# Side-chain swaps in a minibinder against ribosome hibernation promoting factor

The target is ribosome hibernation promoting factor from Verrucomicrobiota.

Target sequence: MKLILSTHNVTLTKAIEDHILSRIDKLEHFDRFAINARVTLEHDHTKVTERAFSCSIRLAVPGPDLFAEDSESDLYAAIDVVSKKIEQQIRKRHNKYKARKHTEASSSKRKRQEAGI

Starting binder: SEEERFRMYARLLKALIDAGDDKGLAAIVDSMDFEFLKGFTLYLSELGTADARIVFENIMIYIADNN

In silico complex, binder last:
Amino acid sequence: MKLILSTHNVTLTKAIEDHILSRIDKLEHFDRFAINARVTLEHDHTKVTERAFSCSIRLAVPGPDLFAEDSESDLYAAIDVVSKKIEQQIRKRHNKYKARKHTEASSSKRKRQEAGI
Amino acid sequence: SEEERFRMYARLLKALIDAGDDKGLAAIVDSMDFEFLKGFTLYLSELGTADARIVFENIMIYIADNN
């Protein structure tokens, strides 16, 4: 999976890069079909201290992109919260497809009837 | 070309799905190289036709059930 990293008013250190790479690797483990991850980091001094650091992740997958964002008092916290939000979306989509498999027998009969129309 | 191969597989898989041939679907998906399968699922997801959506969803259901 390709990483596209953008920063605004954030000095990119090796520690920040390694933290992002670790989170992106975890996301790729949960969705092997991931194409790229667009990560944006921002520090906005005009915001209250509790929301001064923001992260967004847009994960390109087959189908609609997965997107999450969050603002925290700490950049690493923002990264972690957003990464968990994306992970939850991956799990939800996977569970949706598994639920469809459990109804497939009756669904197969219905699909043949609809195609016949 | 790769797009021509994608079109061929989409038609074949749609026909197998319409016939209820779950074993045929599984055999074809399992035979695909992972990078080809990844590109194929992306192609289907972007095509926007009802048939492409049907094939895409049946592939995703199969993969979810077998992982």

None of these binders has been made or assayed; all structures and binding effects are predictions.

## 1. A19D+F34I

In the starting binder, the first reference, A19 has no lasting target contact and F34 rests against target R32 and F33. A19D+F34I leaves the design a weaker predicted binder. The variant cannot be placed reliably on the target, and neither swap can be singled out.

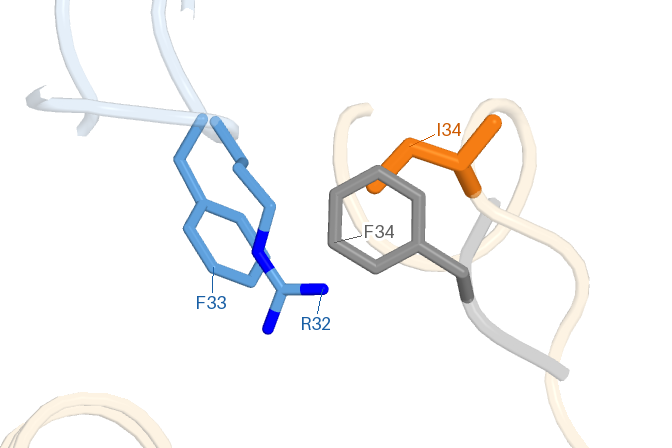
F34I beside target R32 and F33, with the old side chain gray, the new one orange and target residues blue. Throughout, dashed lines are the polar contacts of just the one model drawn; the text counts only contacts that most of the models share.

## 2. F34N

This step changes only binder F34, the helix 3 ring against target R32 and F33. In the F34N variant, the binder's predicted hold on the target is much stronger, making it the reference. The binder shifts: N34 meets target F33 and I35, L37 reaches target P62, and K38 trades its hydrogen bond to the target backbone at A34 for one at V61. A smaller, polar residue may let helix 3 settle more favorably.

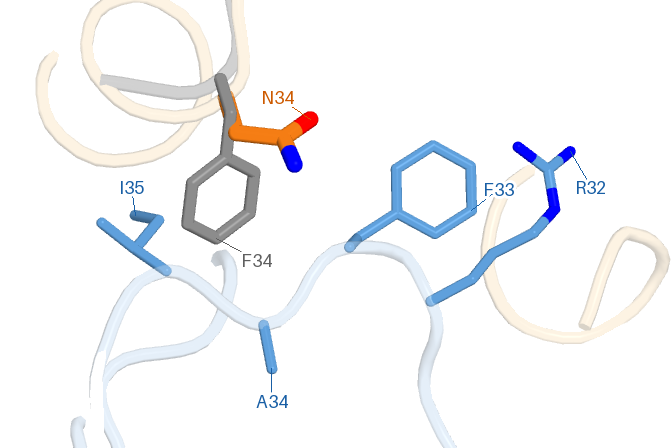
F34N with target R32, F33, A34 and I35, the old binder overlaid on the new pose.

## 3. I17V+D65S

Binder I17 makes no persistent target contact, while binder D65 forms a salt bridge with target K101. The predicted effect of I17V+D65S on binding is strongly detrimental. S65 still touches K101, but the binder shifts and its L37 leaves target P62. Losing the charge pair is a plausible cause, although I17V may contribute.

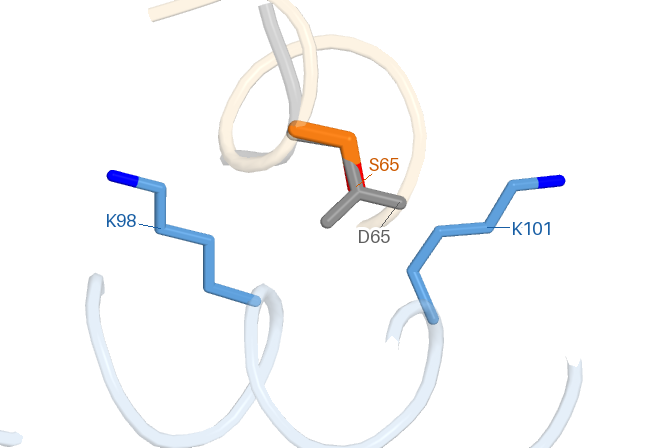
D65S with target K98 and K101, the old binder overlaid on the new pose.

## 4. K38M+N67H

Binder K38 lies against target I35 and V61, hydrogen-bonds to the backbone of V61 and G63, and pairs with target D65. Binder N67 touches target D31, F33 and H94 and bonds to the R32 backbone. The modelled complex with the K38M+N67H variant is much less tight than the reference. No dependable arrangement emerges. Methionine lacks lysine's charged, hydrogen-donating tip, which may matter, but its effect is not separated from that of N67H.

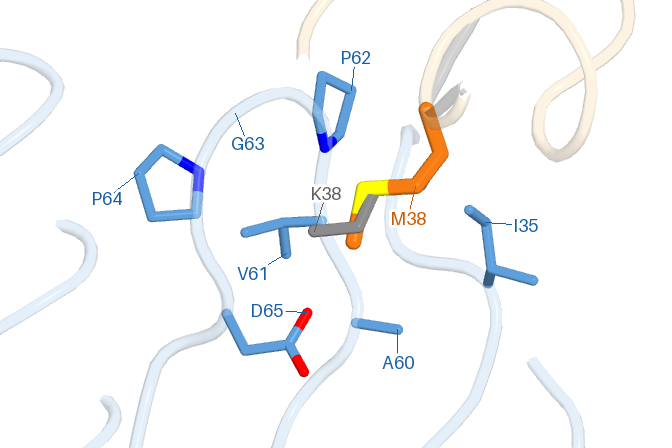
K38M overlaid on the earlier pose, with target I35 and A60 through D65.

## 5. D65L+N66F

Binder D65 pairs with target K101, and the backbone of binder N66 hydrogen-bonds to target R32. As a result of D65L+N66F, predicted affinity decreases sharply. The variant's position is uncertain; hydrophobic residues probably suit these charged surroundings poorly.

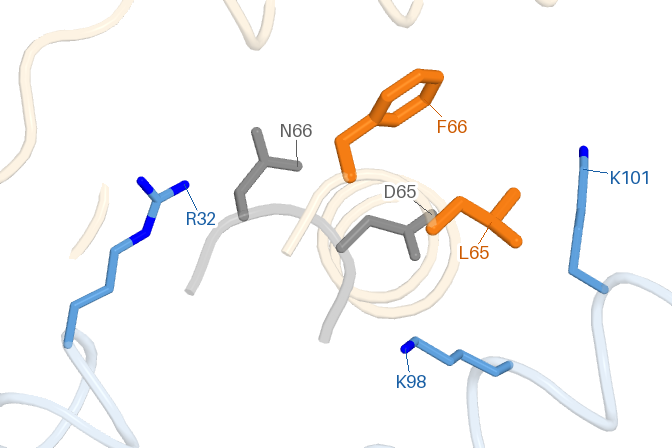
D65L+N66F with target R32, K98 and K101.

## 6. A19K

Binder A19, in helix 1, has no regular partner on the target. A19K leaves the design a much weaker binder in the prediction. K19 finds no partner either, and the backbone of binder N66 loses its bond to target R32. The contacts do not readily explain so large a drop.

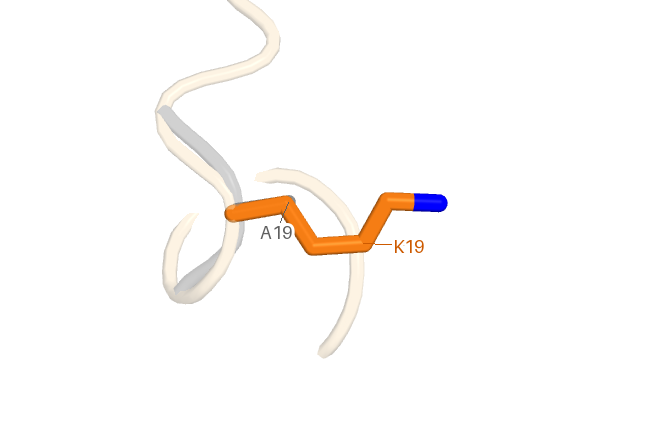
A19K, the old binder overlaid on the new pose, with no target residue near enough to draw.

## 7. K38R+N67K

Binder K38 engages target I35, V61, G63 and D65, while binder N67 meets target D31, R32, F33 and H94. In the K38R+N67K variant, the binder's computed hold is weaker. R38 keeps the salt bridge but not the hydrogen bonds to the target backbone. K67 retains only H94 and sits near the like-charged target K98. Either the missing bonds or the repulsion could be responsible.

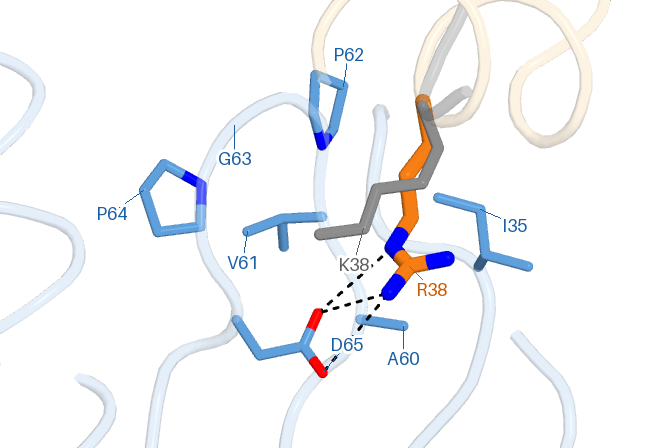
K38R with target I35 and A60 through D65.

## 8. R53E

This swap reverses the charge of binder R53, a helix 4 residue without sustained target contact. The effect of R53E on binding is predicted to be strongly detrimental. The variant has no reliable placement, and contacts offer no explanation.

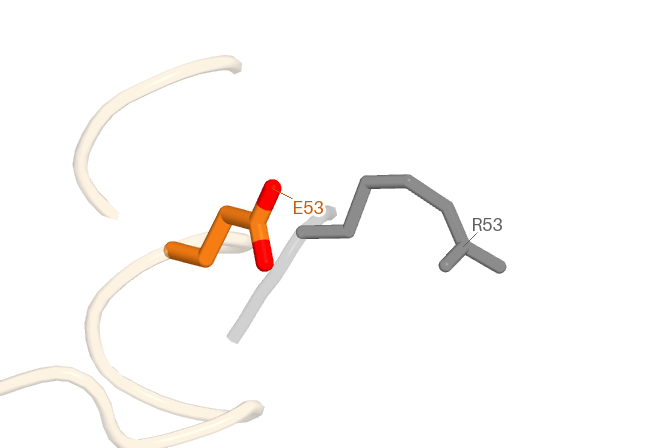
R53E, with no target residue near enough to draw.

## 9. S45M+Y62F

Neither binder S45, in helix 3, nor Y62, in helix 4, consistently touches the target in the reference. The complex with the S45M+Y62F variant is predicted to be tighter, and both swaps carry forward. M45 reaches target P64, binder D30 gains a salt bridge to target R32, and F62 makes no lasting contact. Methionine's nonpolar reach toward the proline may help, though the swaps are not tested separately.

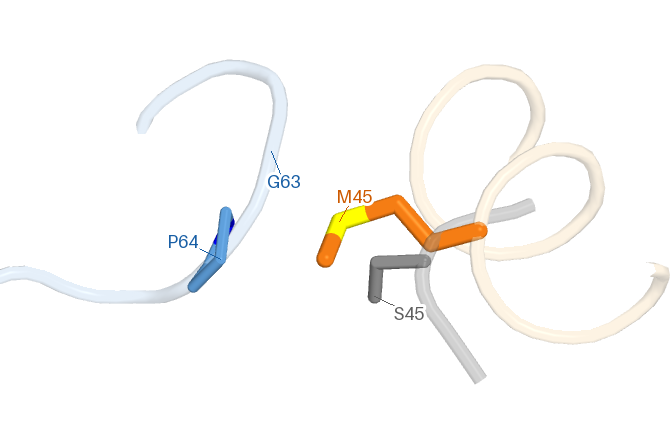
S45M with target G63 and P64.

## 10. A10I+V29I

Binder A10 and V29, in helices 1 and 2, lack stable target contacts. As a result of A10I+V29I, computed affinity increases, and this variant becomes the reference. Neither isoleucine gains a steady target partner, so the interface does not explain the improvement. Larger hydrophobic side chains might fill out the binder's own fold.

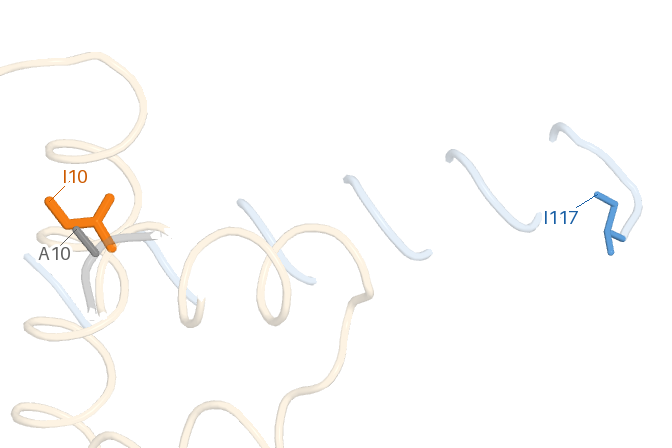
A10I with target I117.

## 11. K38Q+M60Q

Binder K38 contacts target I35, V61, G63 and D65, and binder M60 nestles against target P62, R93 and Y97. K38Q+M60Q leaves the design a much weaker predicted binder. No convincing pose is found. Glutamine removes the charge at 38 and makes 60 more polar, and either change could undermine the interface.

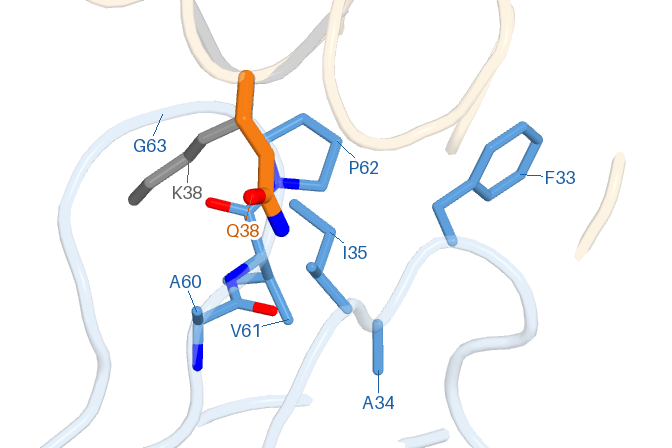
K38Q overlaid on the earlier pose, with target F33 through I35 and A60 through G63.

## 12. F62L

In the current reference, binder F62 touches target F33. In the F62L variant, the binder's modelled hold is weaker. L62 loses that contact, and target G63 meets binder L42 instead of F56. Leucine may be too short to stand in for the ring.

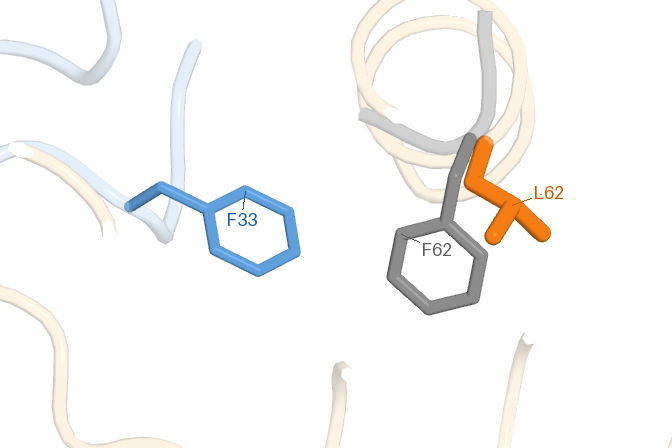
F62L with target F33.

## 13. E57D

Binder E57 lies along target R100 and forms a salt bridge with it. The predicted effect of E57D on binding is roughly neutral, and the reference is retained. D57 keeps the bridge, though it sits near the like-charged target E104. The charge pair apparently tolerates a shorter side chain.

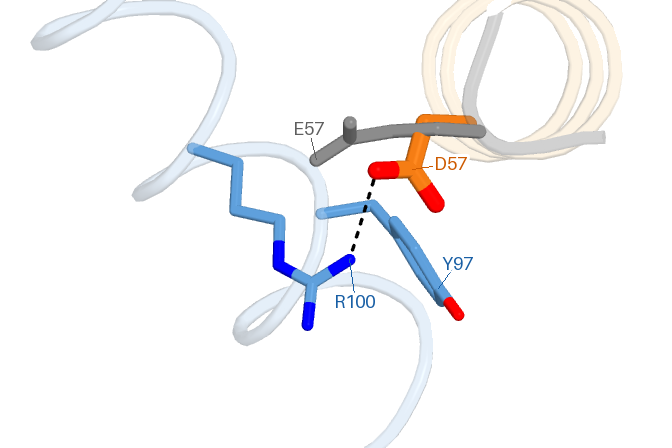
E57D with target Y97 and R100.

## 14. K38A+D65E

Binder K38 engages target I35, V61, G63 and D65, while the binder's own D65 pairs with target K101. The complex with the K38A+D65E variant is expected to be much less tight than the reference. E65 preserves its salt bridge, but A38 touches only target F33, and the binder shifts, forming new hydrogen bonds to target R32. Loss of the lysine's network is the likelier cause, although it is not isolated.

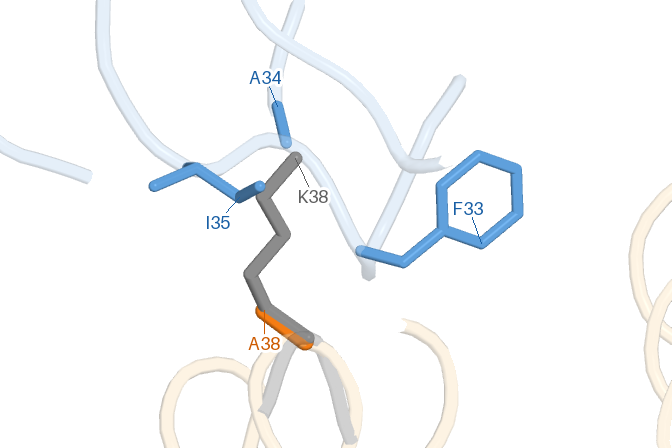
K38A with target F33, A34 and I35, the old binder overlaid on the new pose.

## 15. A64E

Binder A64 sits against target H94 and K98. As a result of A64E, predicted affinity decreases. E64 gains a salt bridge to target R93 and a hydrogen bond to H94, but binder N34, F56 and F62 lose contacts with target R32, G63 and F33, respectively. Accommodating the larger side chain may cost more than its new bonds return.

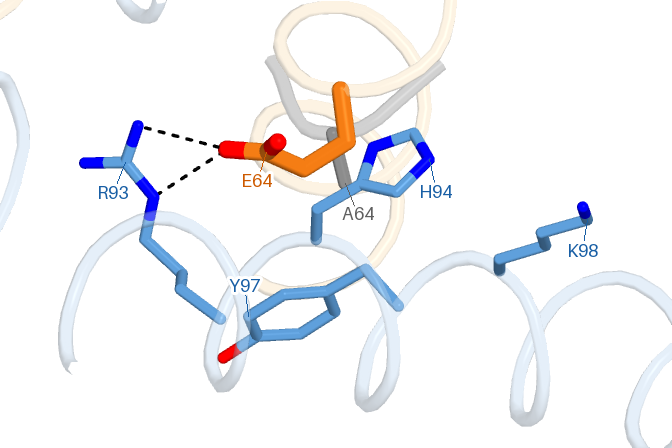
A64E with target R93, H94, Y97 and K98.

## 16. M60R+N66Q

Binder M60 rests against target P62, R93 and Y97; binder N66 touches target F33 and bonds through its own backbone to R32. M60R+N66Q leaves the design a much weaker binder in the prediction. Its placement is unresolved. Arginine would plausibly be repelled by target R93, though N66Q may share the blame.

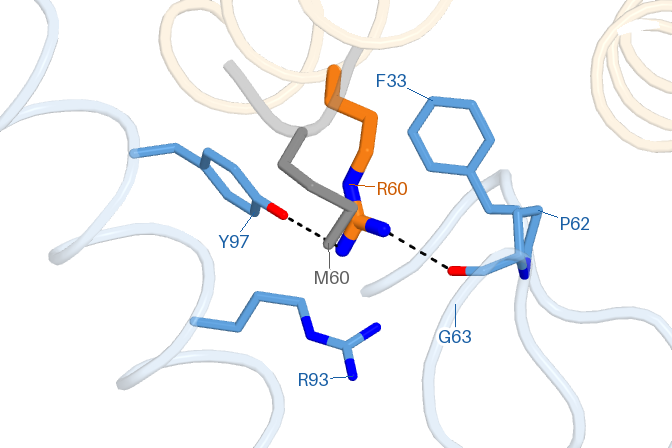
M60R with target F33, P62, G63, R93 and Y97.

## Final design and target preferences

The best design is the step 10 reference, A10I+V29I+F34N+S45M+Y62F. It is predicted to bind much better than the starting binder, with a confidently modelled interface.

Final sequence: SEEERFRMYIRLLKALIDAGDDKGLAAIIDSMDNEFLKGFTLYLMELGTADARIVFENIMIFIADNN

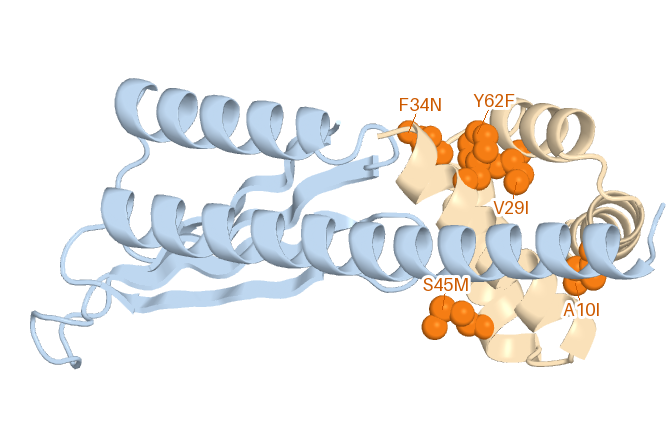
The final complex, with the target pale blue, the binder pale orange and side chains that differ from the start as orange spheres.

The predictions favor a binder whose helices 3 and 4 cover target F33, I35 and the V61 to D65 loop while offering acidic side chains to the target's basic helix. On binder helix 3, the clearest preference is for asparagine over phenylalanine at 34. Lysine appears to suit 38, where it combines hydrogen bonds to the target backbone with a salt bridge. Every variant replacing it fares worse, although each also carries another swap.

Binder L37, M45, F56, M60, I61, F62 and I63 supply the nonpolar contacts, with phenylalanine preferred to leucine at 62 and a small alanine preferred to glutamate at 64. Acids at binder 57 and 65 pair with target R100 and K101, and either acid serves at 57. Binder N66 and N67 add hydrogen bonds around target R32.

The predictions argue against A19K and R53E, even though neither position steadily touches the target. On the less direct evidence of paired swaps, they also discourage positive charge at binder 60 or 67, near target R93 and K98, and hydrophobic residues at binder 65 and 66.